User: The target is bacterial 3-dehydroquinate dehydratase.

Target sequence: MEEIHDALRGAAVPLGLDLAFFQSNHEGALIDRLHARDFDVAIVNAGGLTHTSIALRDALSAVQRPFIEVHLSDPARREPFRHVNYLADIALESIVGQGPRGYELALESIARRFGETHG

Starting minibinder: QEFRRRRRFRSAELQARLIRALDRLIARAERAGDSPRNRARLAQLRRRREVFENGEILARALVLQQ

Modelled complex:
Amino acid sequence: MEEIHDALRGAAVPLGLDLAFFQSNHEGALIDRLHARDFDVAIVNAGGLTHTSIALRDALSAVQRPFIEVHLSDPARREPFRHVNYLADIALESIVGQGPRGYELALESIARRFGETHG
Amino acid sequence: QEFRRRRRFRSAELQARLIRALDRLIARAERAGDSPRNRARLAQLRRRREVFENGEILARALVLQQ
């Protein structure tokens, strides 16, 4: 986890992004973190909560900040109960099945969307 | 339109930390030799450093994970 976070911090610097990380197994903690509203965009890997949590969906909608959904593996290739997704329809983008590279792709997408970078 | 708003560092401490990170990347690129790819990378890093010195960031991003 920390090795991935350090790599992402390094990738984010040349893109002009200030990264914060928050990890929790607790739905309420994730919701509380969103309500700090100290970010412009989120990258959300909600794990199993993607398929179960209307509360997390409501929090993501309520904070009025865009987010990119990330799944390291492809939920469509897993158990049928993972085919329901409460987040994708309100996300800016879903990045699926890319492993840890999905986070870097999300950073690059954010940089394109927030920047006038490529002229 | 929200994607084009100018944003600022939360603190001078964060700004200084990110400028130091850029300076480390610039130093590594300066030692990596002369190539068209490396020249483009150096130009990008130096442009970003100038923006950071002016106190600006592109965005604050939160990585939220279960």

All structures and changes in binding here are computed predictions, with no measurement to confirm them.

What does L14R/A61P do to the binder?

Expert: It is predicted to boost binding. Binder Leu14 only rests against target Asp18, whereas Arg14 adds a salt bridge to it and a hydrogen bond to the target's Leu19 backbone. In the binder's strand, Pro61 lacks alanine's amide hydrogen and gives up the backbone bond to target Asp18, but its ring settles against target Leu17, Leu19 and Val41. Either edit could supply the gain, and this mutant becomes the incumbent, the design that further edits build on.

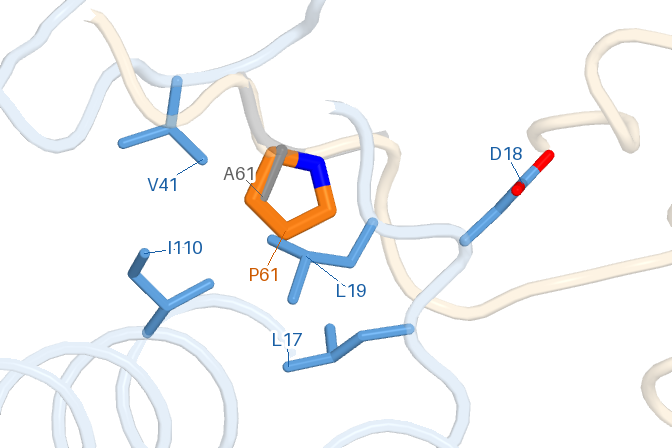
A61P, with the old side chain gray, the new one orange, and target residues including Leu17, Leu19 and Val41 blue. Each close-up shows one of several predicted models, with close polar atoms joined by dashes; the text goes by what most predictions agree on, which may be fewer bonds.

User: What about A59L?

Expert: This edit is predicted to diminish binding sharply. Binder Ala59, in the loop before the strand, touches target Phe114 and forms a backbone bond with target Asp18. Leucine keeps both and reaches target Asp40, while binder Leu58 loses target Ala111. A larger nonpolar group may crowd this spot beside a carboxylate.

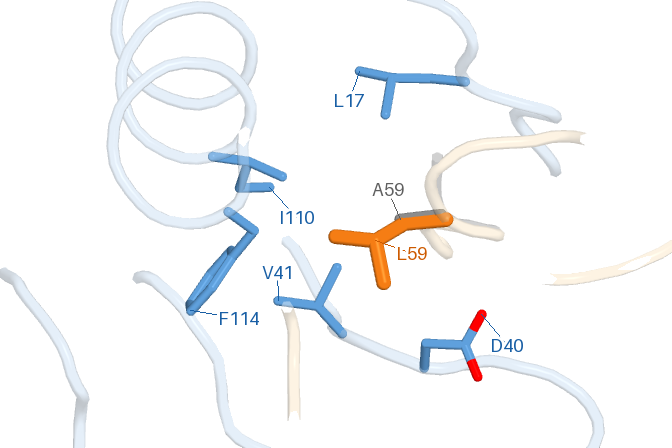
A59L with target Leu17, Asp40, Val41, Ile110 and Phe114.

User: How does L64S fare?

Expert: Predicted binding diminishes greatly. Leu64, on the binder's strand, nestles among target Phe22, Leu30, Arg33, Leu34 and Val44. Serine is probably too small and polar for that largely hydrophobic patch, although the mutant has no reliable placement from which to read new contacts.

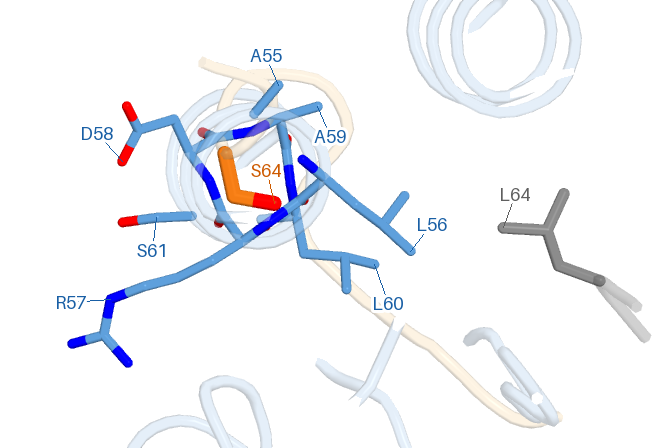
The L64S mutant overlaid on the incumbent's pose, with target Ala55 through Ser61.

User: And F9L/L25F?

Expert: The pair is predicted to diminish binding. Binder Phe9 leans on target Asp18, while Leu9 finds no lasting partner. In the binder's first helix, Leu25 meets target Pro14, but Phe25 meets target Gly10 instead. Either lost contact could matter.

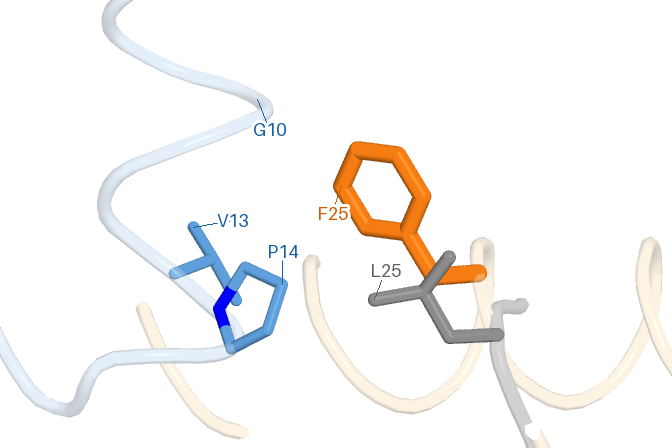
L25F beside target Gly10, Val13 and Pro14.

User: What happens with V63L/Q65S?

Expert: Predicted binding is essentially unchanged, so the incumbent stays. Binder Leu63 touches target Phe21, Ile43 and Tyr103 just as valine does. Binder Ser65 loses glutamine's hydrogen bonds to target His5 and Tyr103 but retains the backbone bonds to target Phe22 and Ser24. The backbone may matter more than the side chain at 65, unless the edits offset each other.

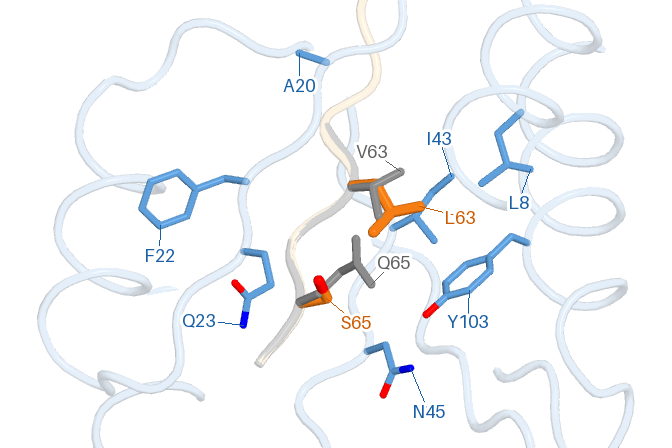
V63L/Q65S with target residues including Phe22, Gln23, Ile43 and Tyr103.

User: What does F9Y/L64D give?

Expert: It is predicted to diminish binding severely. The incumbent's Phe9 touches target Asp18 and its Leu64 covers the patch around target Phe22 and Leu30, but the mutant cannot be placed with confidence. Burying aspartate's charge there would be costly, which fits the serine result, though Tyr9 may contribute.

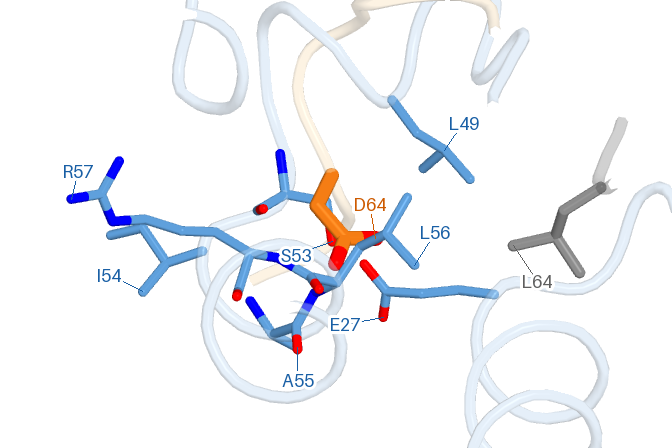
L64D, with the mutant overlaid on the incumbent's pose and target residues including Glu27, Leu49 and Arg57.

User: How about R4E/L62R?

Expert: Binding is predicted to diminish. Binder Arg4 touches target Thr117, and Glu4 holds no steady contact. On the binder's strand, Arg62 keeps leucine's contacts with target Ala20, Phe21 and Phe39 and gains a salt bridge to target Asp38, but it also puts a positive charge near target Arg33. That repulsion may cancel the bridge's benefit, or the loss at 4 may be responsible.

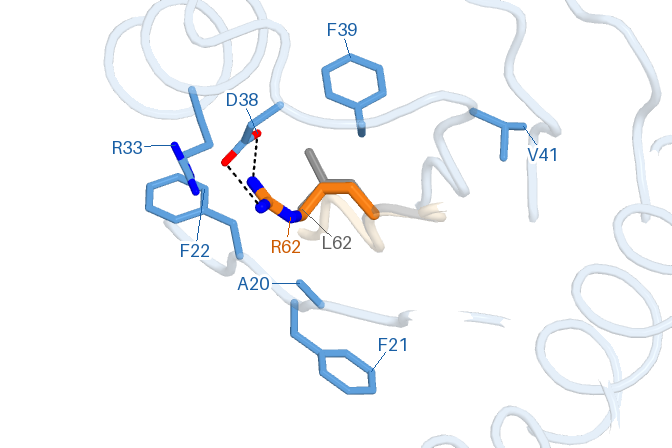
L62R amid target residues including Phe21, Arg33, Asp38 and Phe39.

User: What comes of L58H/R60K?

Expert: These loop edits are predicted to diminish binding substantially. Binder Leu58 lies against target Leu17, Ala111 and Phe114, all of which histidine abandons. Binder Lys60 keeps its backbone bonds to target Asp40 but loses arginine's salt bridge to it. Lost hydrophobic contact is a plausible cause, though the two effects cannot be separated.

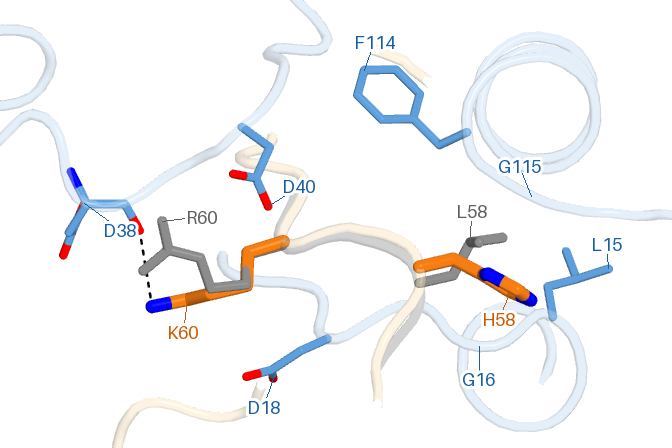
L58H/R60K with target residues including Gly16, Asp18, Asp40 and Phe114.

User: And R48A/R60F?

Expert: This mutant is predicted to diminish binding. From the binder's second helix, Arg48 donates hydrogen bonds to the backbone of target Pro14 and Leu15, whereas alanine merely touches Pro14. Binder Phe60 replaces the salt bridge with an aromatic ring against target Asp18 and Asp40. Both edits remove polar interactions, and either could account for the decline.

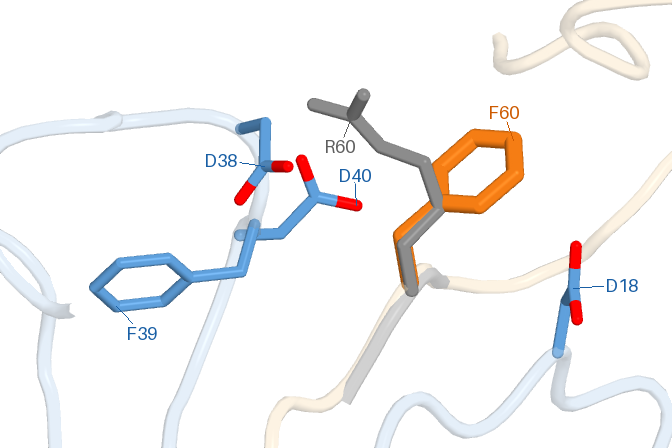
R60F near target Asp18, Asp38, Phe39 and Asp40.

User: What is the effect of A21L?

Expert: It is predicted to boost binding. Ala21, in the binder's first helix, touches only target Val13. Leucine keeps that contact and extends to target Arg9, while binder Leu18 also meets Val13. The longer nonpolar side chain probably covers this target helix more fully. Leu21 joins Arg14 and Pro61 in the incumbent.

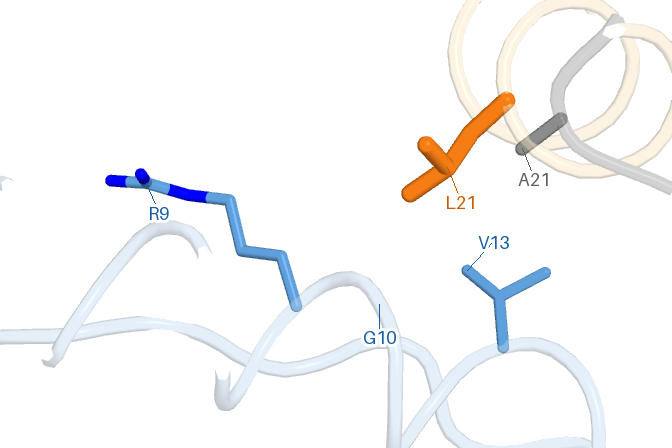
A21L beside target Arg9, Gly10 and Val13.

User: How does F3W/L58S compare?

Expert: Predicted binding diminishes steeply. Binder Phe3 sits against target Pro66, Leu92, Arg113, Phe114 and Thr117, while the bulkier tryptophan finds no stable seat. Binder Ser58 preserves the backbone bond to target Gly16 but sheds leucine's packing, including that on target Leu17 and Phe114. Both edits withdraw nonpolar contact from Phe114, which may explain the size of the drop.

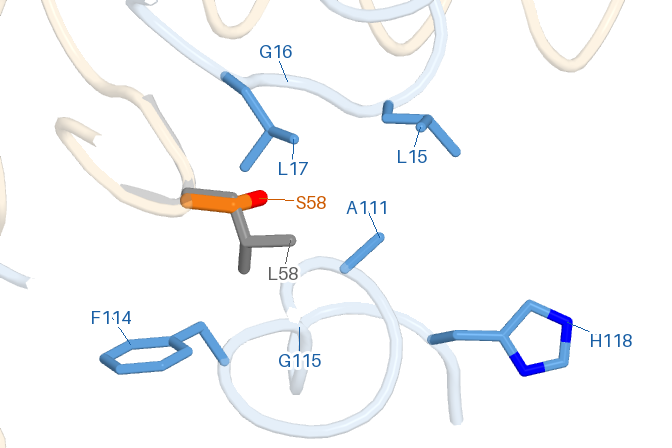
L58S with target residues including Gly16, Leu17, Ala111 and Phe114.

User: What about R48P/V63I?

Expert: Together they are predicted to diminish binding. Binder Pro48 loses arginine's hydrogen bonds to target Pro14 and Leu15 and may strain its own helix. Binder Ile63 retains valine's contacts and adds target Leu19, although binder Gln65 loses its bond to target Tyr103. Position 48 seems the likelier cause, but neither edit is tested alone.

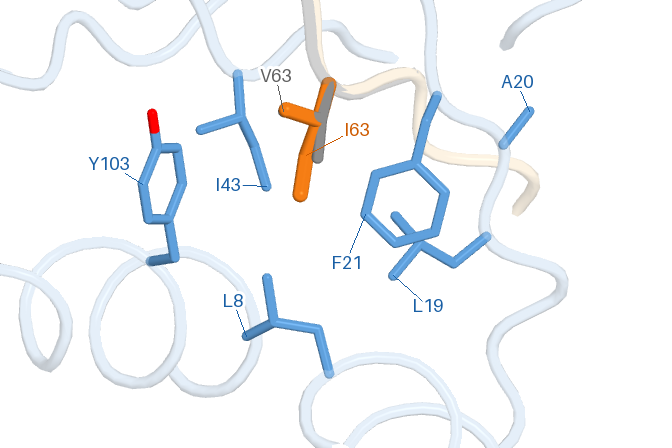
V63I among target residues including Leu19, Phe21, Ile43 and Tyr103.

User: What happens with L58V/R60V?

Expert: The pair is predicted to boost binding. Binder Val58 gives up leucine's reach to target Ala111, Gly115 and His118 but still holds target Leu17 and Phe114, which histidine and serine both lose. Binder Val60 drops the salt bridge to target Asp40, keeps the backbone bonds to it and touches target Phe39. Valine's preference for an extended backbone may suit this approach to the strand, though neither edit can take sole credit. Both pass into the incumbent.

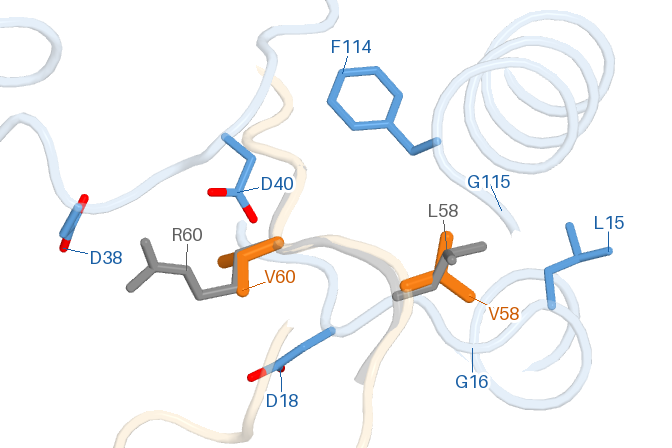
L58V/R60V with target residues including Gly16, Asp18, Asp40 and Phe114.

User: And R14K/L64M?

Expert: They are predicted to diminish binding drastically. The binder shifts, and neither new side chain keeps a lasting contact. Arg14's salt bridge to target Asp18 disappears, along with Leu64's hydrophobic contacts and its backbone bonds to target Ile43 and Asn45. Since charge and nonpolar character are conserved, shape probably matters at one or both sites.

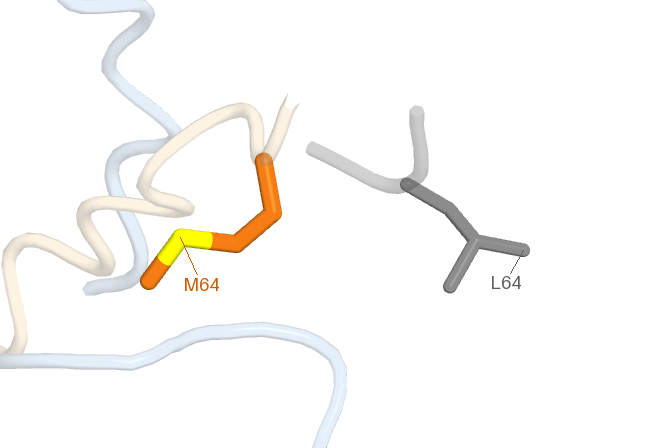
L64M, with the incumbent overlaid on the new pose and no target residue near enough to draw.

User: What does A59R/L62I do?

Expert: Binding is predicted to diminish greatly, and the binder's strand appears to slip by one residue. Binder Arg59 leaves alanine's place by target Asp18 and Phe114 to bond with target Asp40, normally the partner of position 60. Binder Ile62 leaves leucine's site by target Arg33 and Phe39 for Val63's site by target Ile43 and Tyr103. Binder Phe3 also loses target Leu92, Arg113 and Phe114. Arginine may not fit where alanine sits, though isoleucine could share the blame.

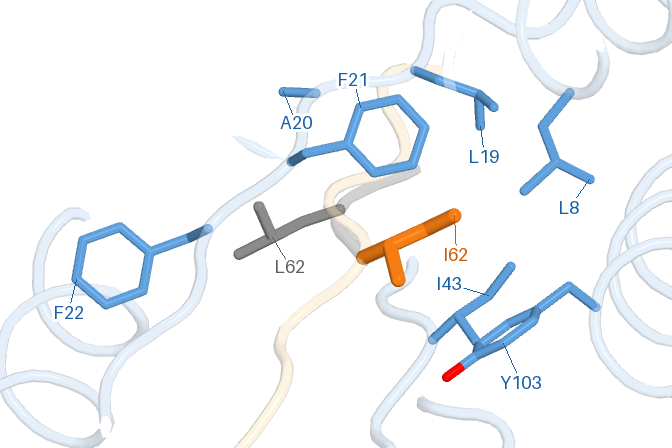
L62I with target residues including Leu19, Phe21, Ile43 and Tyr103.

User: How does R4N/L45F fare?

Expert: Predicted binding holds about level, and the incumbent remains. Binder Arg4 bonds to the backbone of target Arg112 and touches target Phe114 and Gly115, whereas asparagine only grazes that region. In the binder's second helix, Phe45 meets target Pro14 just as leucine does. Both sites seem tolerant of these edits, barring compensation between them.

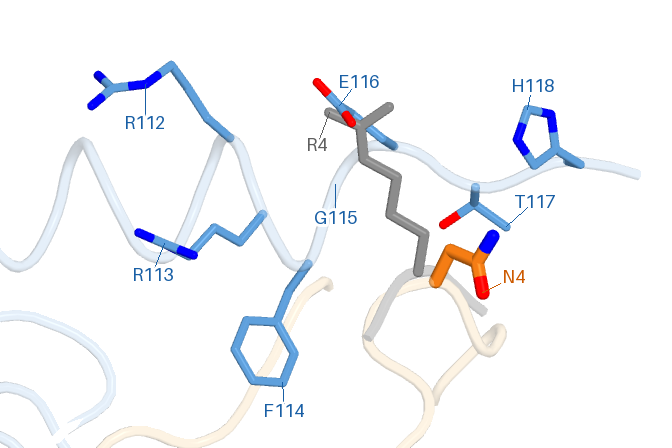
R4N beside target Arg112 through His118.

User: What about R14N?

Expert: This edit is predicted to diminish binding sharply. Binder Asn14 offers target Asp18 a neutral hydrogen bond in place of arginine's salt bridge. Farther away, binder Phe3 loses target Leu92 and Arg113, and binder Arg4 loses its bond to target Arg112. Arginine's charge and reach probably help seat this part of the binder.

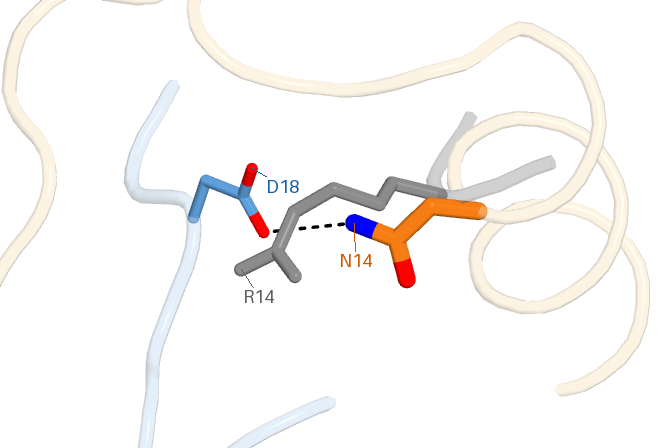
R14N and target Asp18, with the incumbent overlaid on the new pose.

User: And A59M?

Expert: Predicted binding diminishes severely. Binder Ala59 sits against target Phe114 with its backbone bonded to target Asp18, but the methionine mutant yields no dependable arrangement, so new contacts cannot explain the result. Alongside leucine and arginine, it suggests there is little room at 59.

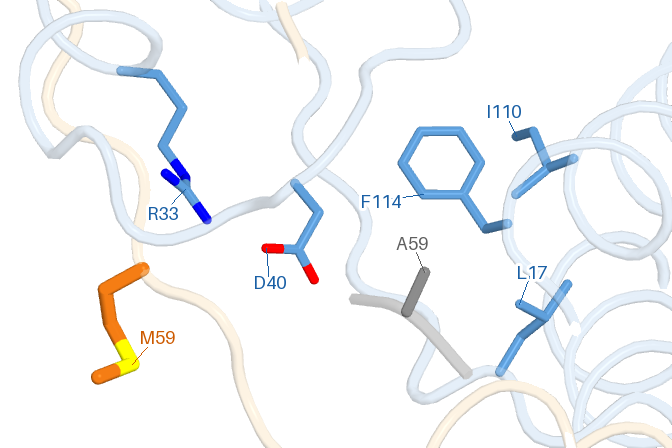
The A59M mutant overlaid on the incumbent's pose, with target residues including Leu17, Asp40 and Phe114.

User: Which design is best overall?

Expert: The incumbent carrying L14R/A21L/L58V/R60V/A61P. These edits are predicted to boost binding greatly over the start, and the interface is modelled with confidence.

Final sequence: QEFRRRRRFRSAERQARLIRLLDRLIARAERAGDSPRNRARLAQLRRRREVFENGEIVAVPLVLQQ

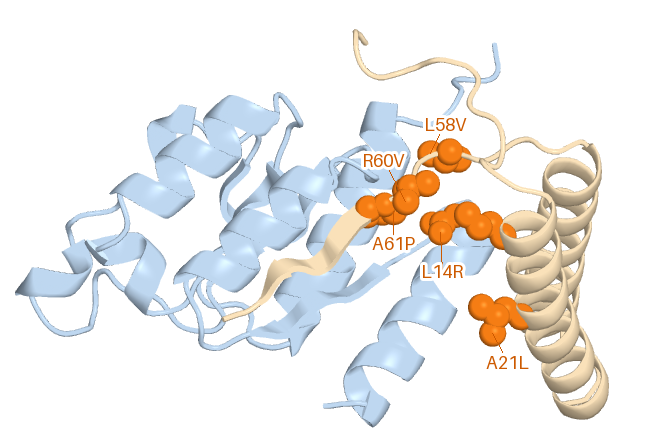
The final complex, with the target pale blue, the binder pale orange, and side chains that differ from the start as orange spheres.

User: What does this target want from a binder?

Expert: The predictions favor an extended binder segment, residues 58 to 66, whose backbone pairs with target Gly16 to Ser24 on one side and Asp40 to Asn45 on the other. The clearest side-chain preferences there are a small alanine at 59 and leucine at 64, facing target Phe22, Leu30 and Leu34. Paired edits give more tentative support to an aliphatic residue at 58 against target Leu17 and Phe114, valine at 60, proline at 61 and leucine at 62. Binder positions 63 and 65 appear more permissive.

Elsewhere on the binder, the predictions favor Arg14 bridging to target Asp18 and Leu21 covering target Val13. Less directly, they support Phe3 near target Phe114 and Arg48 bonding to the target's Pro14 backbone.

They disfavor bulk at binder position 59, polar residues at 64 and a short neutral residue at 14, and probably also polar residues at 58 or a positive charge beside target Arg33.